# Nanobody substitutions against an FMN-dependent NADH-azoreductase

The target is an FMN-dependent NADH-azoreductase from Bacillales.

Target sequence: MKSFIWTFFKENIPHIDADVLGGWGKLQKGTEFTELTADEQSKVGRLAELVDQFTAADKFVFVTPLWNFSFPPVMKAYLDAVAVAGKTFRYTQEGPVGLMTDKKALHIQARGGYYSEGPAANMEMGNRYIETIMNFFGVPSMECLYLEGHNANPEKAQEIKENGIARAKDLAHTF

Starting nanobody, numbered sequentially: DVQLQASGGGSVQAGGSLRLSCVASQNIETFQGMGWYRQVPGSQRERVALIYKEKTEYAGSVEGRFTISRDNAKNSIYLQMNNLKPEDSAVYYCRANGGPFYWGQGTQVTVSS

Modelled complex:
């Protein structure tokens, strides 16, 4: 069993830029990988490593803050790197189908404010996006554990963290 | 467009049993998975049980006491809850993953000491 833990700091993730698009275009036309430019090889190779790591793992834990209603940009870059037709999903005549059908995903999210209920719930788009793309990949077990209110109620910040850790340990027992 | 109707909640004394049902408006074999969740007022909704393909998963707090099952012919899943405890009191919801998540309406379970 292989587990993968993603945190929003620590990963070198190439953006989908002109070098990547150029390198992919050349490979699609039959150019050998070793004939790509050095920058193309580096970025395309790293992106291939990321999706291979993702598809090889059985379980994913994403740890993100809620920043400006979403997640840090590096998380989006990671999700772009692993969204690969033929690896995490594929197209059929009946539409796309996910390929990650035996995987489990857990999102642990820190929220400074309260976004669980009422109109504020519609403003939470970090977990919503992660759930959407995990479901698009066909992941059948997708859950979110969130810690919220630590900026809005700083006197309880440590209690909120401790309660979140306890809940994460309980969930991980069966994850 | 997908409708889920949960039922079977009620009041029981500790040690008792209840069986929850969730009926879907379409063929449940098309879903990536289905599950039962529960929520106590003021708390986050939490997963109790999940069923997908030929696998079942349970929260540690209910393992050995609760059983999720599926009847494709009736487009239904069930949660058999045995040896109920006061801490199992909550509103229970079913969820289907058809790409989007679909939620049923809640059914109240109340376990008294």
């Amino acid at each position: 069993m292989k587990s993968f833990i993603w945190t929003f700091f620590k990963e070198n993730i190439p953006h989908i830029d002109a070098d990547v698009l150029g390198g992919w275009g050349k490979l699609q036309k039959g150019t050998e990988f070793t004939e790509l430019t050095a920058d193309e090889q580096s970025k395309v190779g790293r992106l291939a490593e990321l999706v291979d790591q993702f598809t090889a793992a059985d379980k994913f834990v994403f740890v993100t803050p809620l920043w400006n209603f979403s997640f840090p940009p590096v998380m989006k870059a990671y999700l772009d790197a692993v969204a690969v037709a033929g690896k995490t999903f594929r197209y059929t005549q009946e539409g796309p189908v996910g390929l990650m059908t035996d995987k489990k995903a857990l999102h642990i999210q820190a929220r400074g404010g309260y976004y669980s209920e009422g109109p504020a719930a519609n403003m939470e788009m970090g977990n919503r996006y992660i759930e959407t793309i995990m479901n698009f990949f066909g992941v059948p077990s997708m859950e979110c554990l969130y810690l919220e209110g630590h900026n809005a109620n700083p006197e309880k910040a440590q209690e909120i963290k401790e309660n979140g850790i306890a809940r994460a340990k309980d969930l991980a027992h069966t994850f | 467009d997908v409708q889920l109707q949960a039922s079977g909640g009620g009041s029981v004394q500790a040690g008792g049993s209840l069986r929850l049902s969730c009926v879907a408006s379409q063929n449940i074999e098309t879903f990536q998975g289905m599950g039962w969740y529960r929520q106590v007022p003021g708390s986050q909704r939490e997963r109790v049980a999940l069923i997908y393909k030929e696998k079942t998963e349970y929260a540690g707090s209910v393992e050995g006491r609760f059983t999720i099952s599926r009847d494709n012919a009736k487009n239904s899943i069930y949660l058999q809850m045995n040896n109920l405890k006061p801490e199992d009191s909550a509103v229970y919801y079913c969820r289907a993953n058809g790409g989007p998540f679909y939620w049923g309406q809640g059914t109240q379970v109340t376990v008294s000491s």

All structures and outcomes here are computed predictions, untested by experiment.

## Step 1

Does K55E weaken or strengthen predicted binding?

It weakens it greatly, leaving no reliable pose. The binder's K55, in CDR2, forms a salt bridge with the target's loop residue D102. Glutamate reverses the charge and probably repels that aspartate.

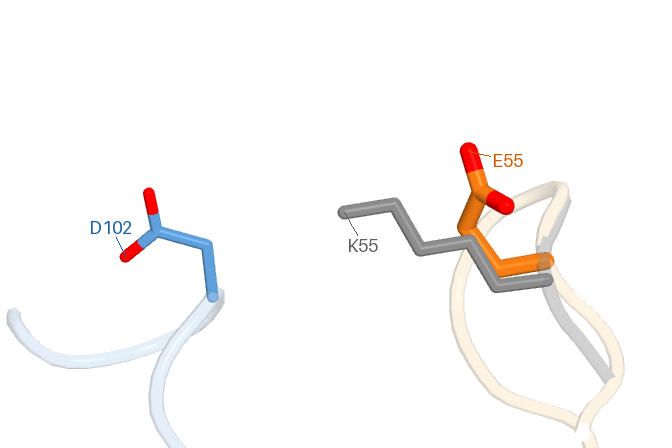
K55E beside the target's D102, with the old side chain gray, the new one orange and target residues blue. These views use one predicted model apiece and draw its polar contacts as dashes; some don't hold up in repeat predictions, and the text doesn't count them.

## Step 2

True or false: A59D with F101L makes the nanobody a weaker predicted binder.

True, far weaker, with no dependable placement. A59 in CDR2 only grazes the target's T174, while F101 in CDR3 rests against the target's E131, N135 and M142. Losing the broad ring may matter, but the added charge could also contribute.

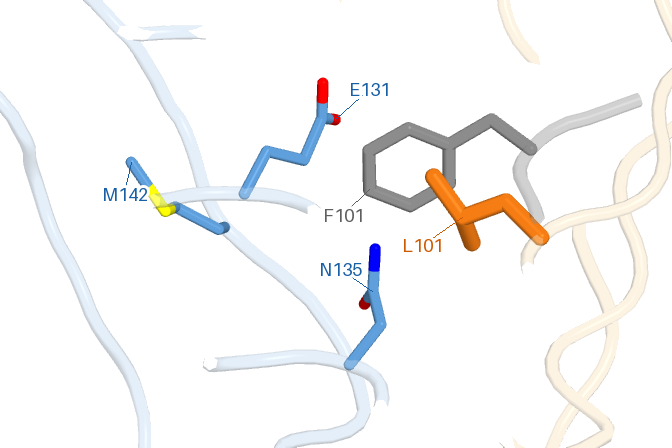
F101L with the target's E131, N135 and M142.

## Step 3

Is Q32L worth making?

Probably not; binding is predicted to fall. In CDR1, leucine keeps glutamine's contact with the target's G138 and adds N135. Elsewhere, the binder's E57 gains a hydrogen bond to the target's S141, but K55 loses its salt bridge and F101 leaves the target's M142. These mixed changes offer no clear cause.

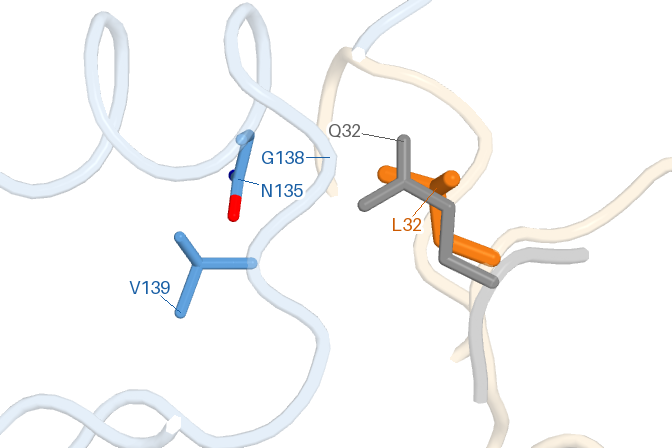
Q32L with the target's N135, G138 and V139.

## Step 4

True or false: K53I with F101Y would outperform the baseline, the best design so far.

False, it is predicted to do far worse, with no convincing pose. K53 in CDR2 lies against the target's T101, hydrogen-bonds to it and forms a salt bridge with D102. Isoleucine can make neither polar interaction, while tyrosine adds a hydroxyl to the binder's F101 ring. Either change could be responsible.

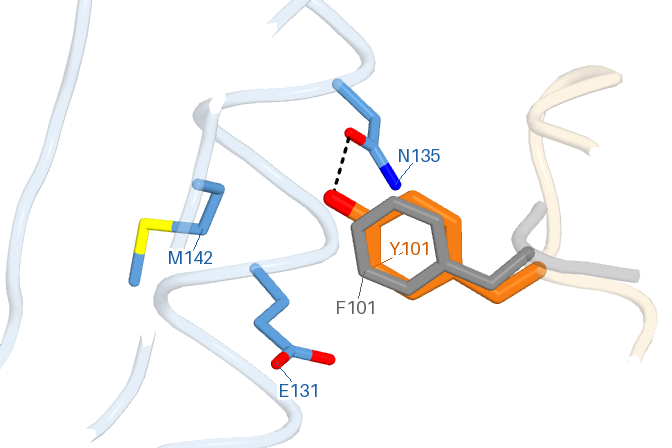
F101Y with the target's E131, N135 and M142.

## Step 5

Does Y52I strengthen or weaken modelled binding?

It weakens it sharply, and the binder's position becomes uncertain. Y52 in CDR2 sits against the target's loop residue P140. Aromatic rings often pair well with proline, and branched isoleucine may be a poor substitute for tyrosine's shape and hydroxyl.

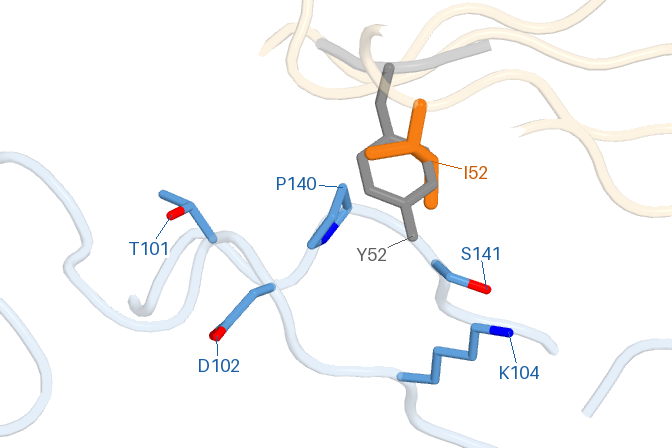
Y52I with the target's T101, D102, K104, P140 and S141.

## Step 6

True or false: Q32I with Y58L weakens predicted binding.

False, it strengthens it, and both substitutions enter the baseline. Where glutamine meets only the target's G138, I32 also reaches N135 and P140. In CDR2, Y58 merely brushes the target's T174, and L58 makes no lasting contact. Isoleucine may fit its patch better, though neither substitution is tested alone. The gain comes despite the loss of K55's salt bridge.

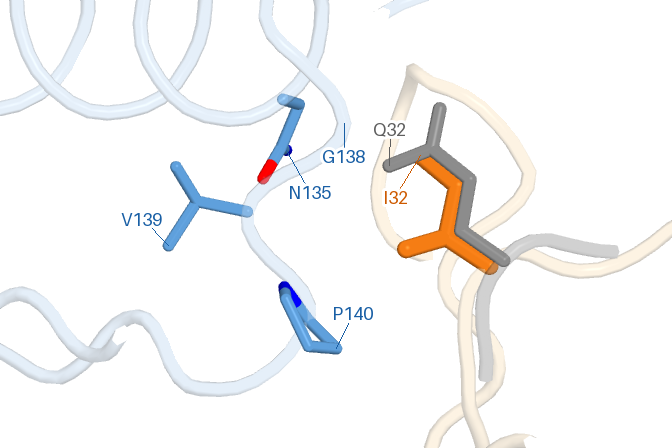
Q32I with the target's N135, G138, V139 and P140.

## Step 7

Would P100E be worthwhile?

Probably not; a large drop in binding is predicted. Neither residue at this CDR3 position holds a contact with the target. The binder's E57 gains packing against the target's K104, but its Y37 and R95 lose their interactions with the target's E143. Removing a rigid proline may reshape the loop.

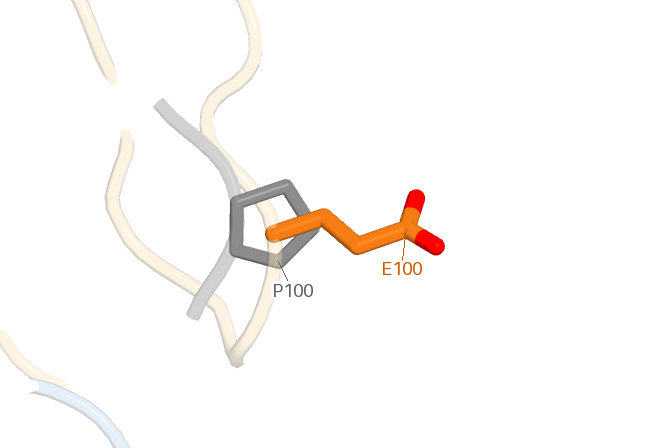
P100E, with no target residue near enough to be drawn.

## Step 8

True or false: the K53L variant would bind better than the baseline.

False, it is expected to bind much worse, and no trustworthy pose emerges. In this baseline, K53 touches and hydrogen-bonds to the target's T101. Leucine has no polar tip, so this result and the earlier isoleucine variant both suggest that the site prefers a hydrogen-bond donor.

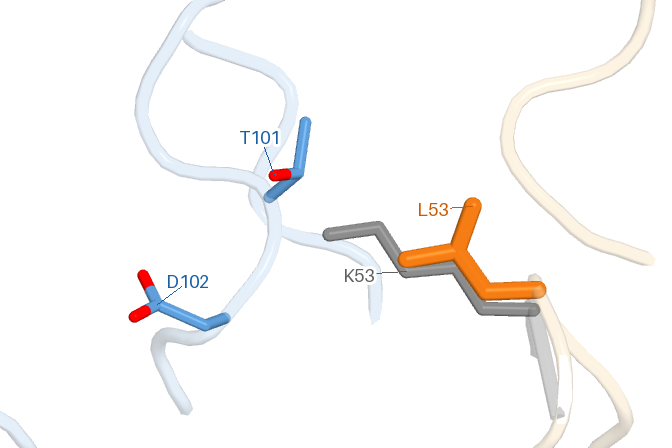
K53L with the target's T101 and D102.

## Step 9

Does Y52F weaken or strengthen computed binding?

It weakens it severely, with no settled pose. Phenylalanine keeps the ring that meets the target's P140 and removes only the hydroxyl. That group seems to matter, although tyrosine's contacts do not show why.

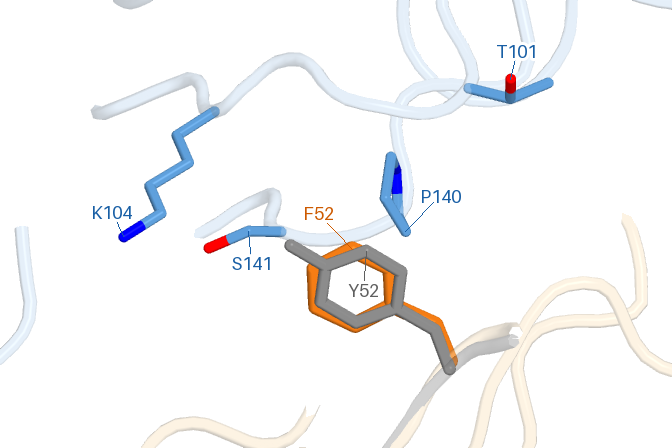
Y52F laid onto the earlier design's pose, with the target's T101, K104, P140 and S141.

## Step 10

True or false: K55H makes the nanobody a weaker predicted binder.

True, much weaker, and it cannot be placed reliably. K55 now only skims the target's D102, so a broken salt bridge is not the explanation. Histidine is shorter and mostly neutral. Taken with K55E, this may reflect a preference for positive charge near the aspartate.

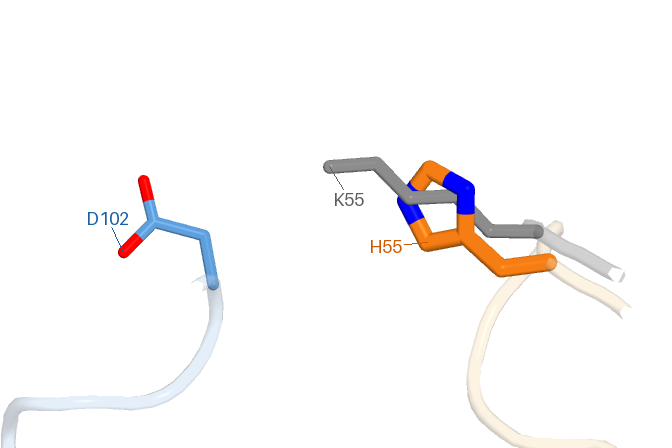
K55H beside the target's D102.

## Step 11

Is G99F worth making?

Probably, yes. A gain in binding is predicted, and F99 joins the baseline. In CDR3, glycine's backbone hydrogen bond to the target's N135 gives way to a ring lying against T132 and F136 on the same helix, plausibly burying more nonpolar surface.

The binder's E57 also gains packing against the target's K104 and a hydrogen bond to S141, and its N97 bonds to the target's P140 backbone. Y37 and R95 let go of the target's E143, so those contacts appear dispensable.

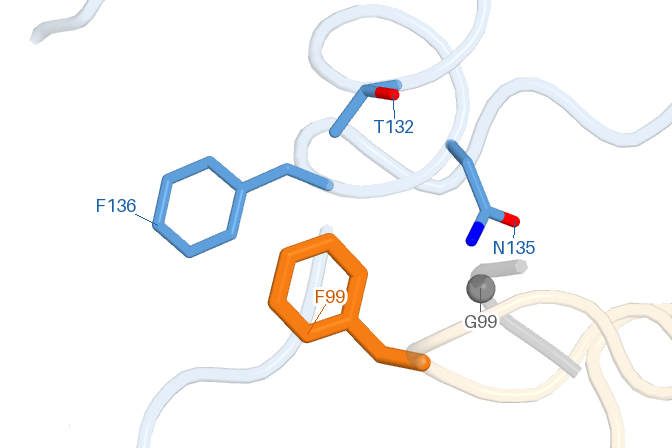
G99F with the target's T132, N135 and F136.

## Step 12

True or false: the F101G variant would outperform the baseline.

False, its predicted binding is far poorer. F101 covers the target's helix residues E131 and N135, whereas glycine keeps no stable contact. Removing the ring probably uncovers that surface and may loosen CDR3.

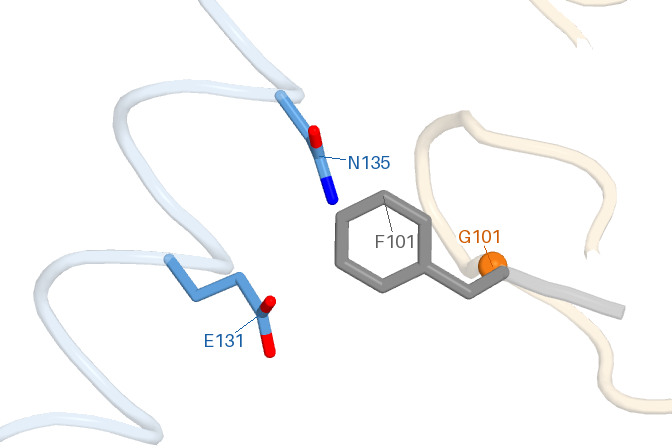
F101G with the target's E131 and N135.

## Step 13

Does L50S strengthen or weaken predicted binding?

It weakens it greatly, leaving no credible pose. L50 in CDR2 leans on the target's strand residue S141. Serine is smaller and polar, so it probably leaves a gap where leucine excludes water.

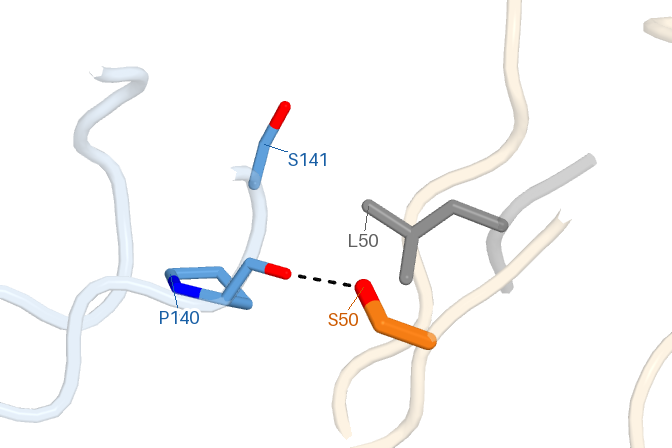
L50S with the target's P140 and S141.

## Step 14

True or false: N97L lowers the expected binding strength.

True, by a wide margin. N97 in CDR3 hydrogen-bonds to the backbone of the target's P140. Leucine still touches that proline but cannot form the bond, and the binder's F99 loses contact with the target's T132. The amide may help hold the loop in position.

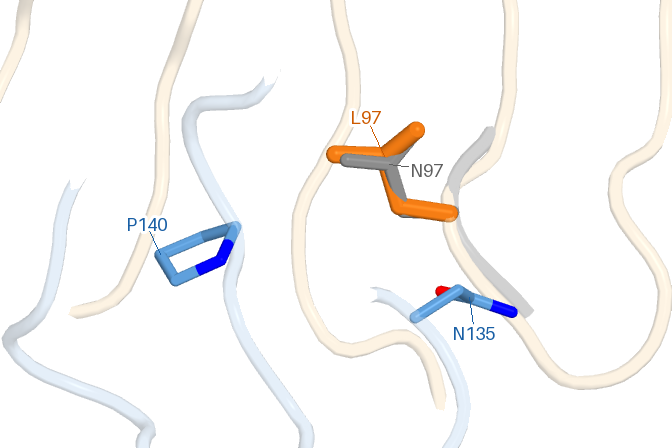
N97L with the target's N135 and P140.

## Step 15

Is Y52W with A59Y worth making?

Probably not; binding is predicted to fall steeply. Tryptophan keeps tyrosine's contact with the target's P140. Position 59 swaps faint contact with the target's D170 and T174 for faint contact with S141, while the binder's E57 loses its packing on K104 and its hydrogen bond to S141. The larger rings may crowd CDR2, but their effects cannot be separated.

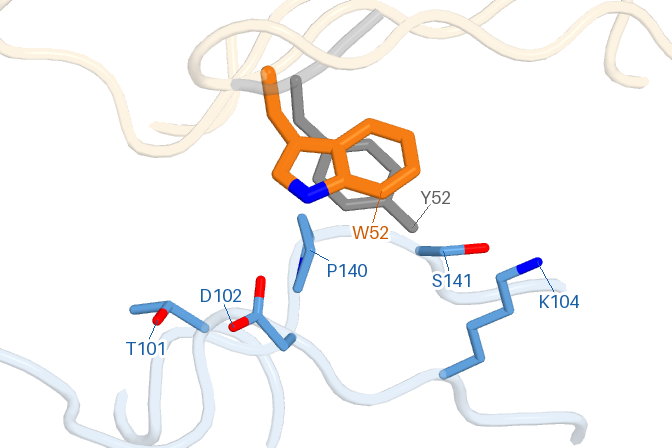
Y52W with the target's T101, D102, K104, P140 and S141.

## Step 16

True or false: the R95N variant would beat the baseline in binding.

False, it is predicted to fall far behind, without a reliable pose. R95 in CDR3 has only marginal contact with the target's E131, which hardly explains so large a loss. Its positive charge may complement the acidic surface nearby, or its long side chain may support the loop.

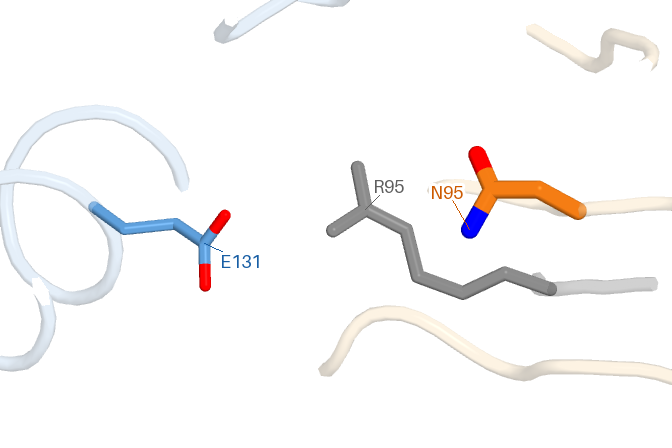
R95N beside the target's E131.

## The resulting design

The best design carries Q32I, Y58L and G99F. It is predicted to bind far better than the starting nanobody, with moderate confidence in the modelled interface.

Final sequence: DVQLQASGGGSVQAGGSLRLSCVASQNIETFIGMGWYRQVPGSQRERVALIYKEKTELAGSVEGRFTISRDNAKNSIYLQMNNLKPEDSAVYYCRANGFPFYWGQGTQVTVSS

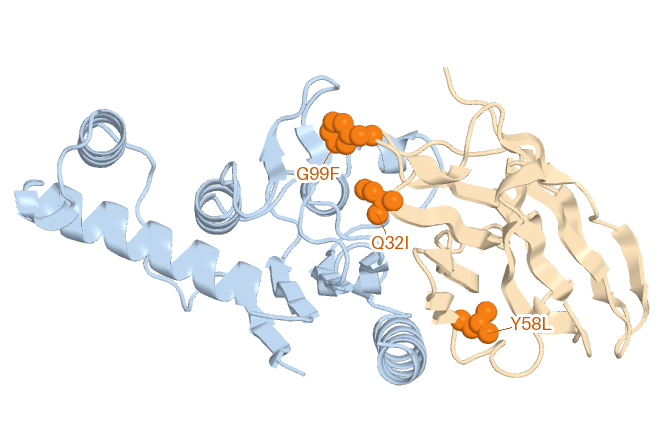
The final complex, with the target pale blue, the binder pale orange and side chains that differ from the start as orange spheres.

## What this target wants from a binder

The predictions favor nonpolar cover over the target's helix from E131 to F136 and the loop that follows. The binder supplies this with phenylalanines at 99 and 101, and with I32, whose benefit is seen only alongside Y58L. They also favor tyrosine at 52 against the target's P140, leucine at 50 against S141, and an amide at 97 to bond with the P140 backbone.

Charge pairing surrounds this patch: the binder's K53 meets the target's D102 and also bonds to T101, E57 meets K104, and R47 meets E143. The binder's Q44 bonds to the target's C144 backbone, while backbone groups at binder positions 42, 60, 61 and 98 add further hydrogen bonds. E57, R47 and these further bonding positions are never varied, so their importance is inferred from the structure.

The predictions argue against shrinking L50 or F101, making K53 or N97 nonpolar, and replacing Y52, even with phenylalanine. They also favor keeping K55, R95 and P100, despite how little these residues touch the target.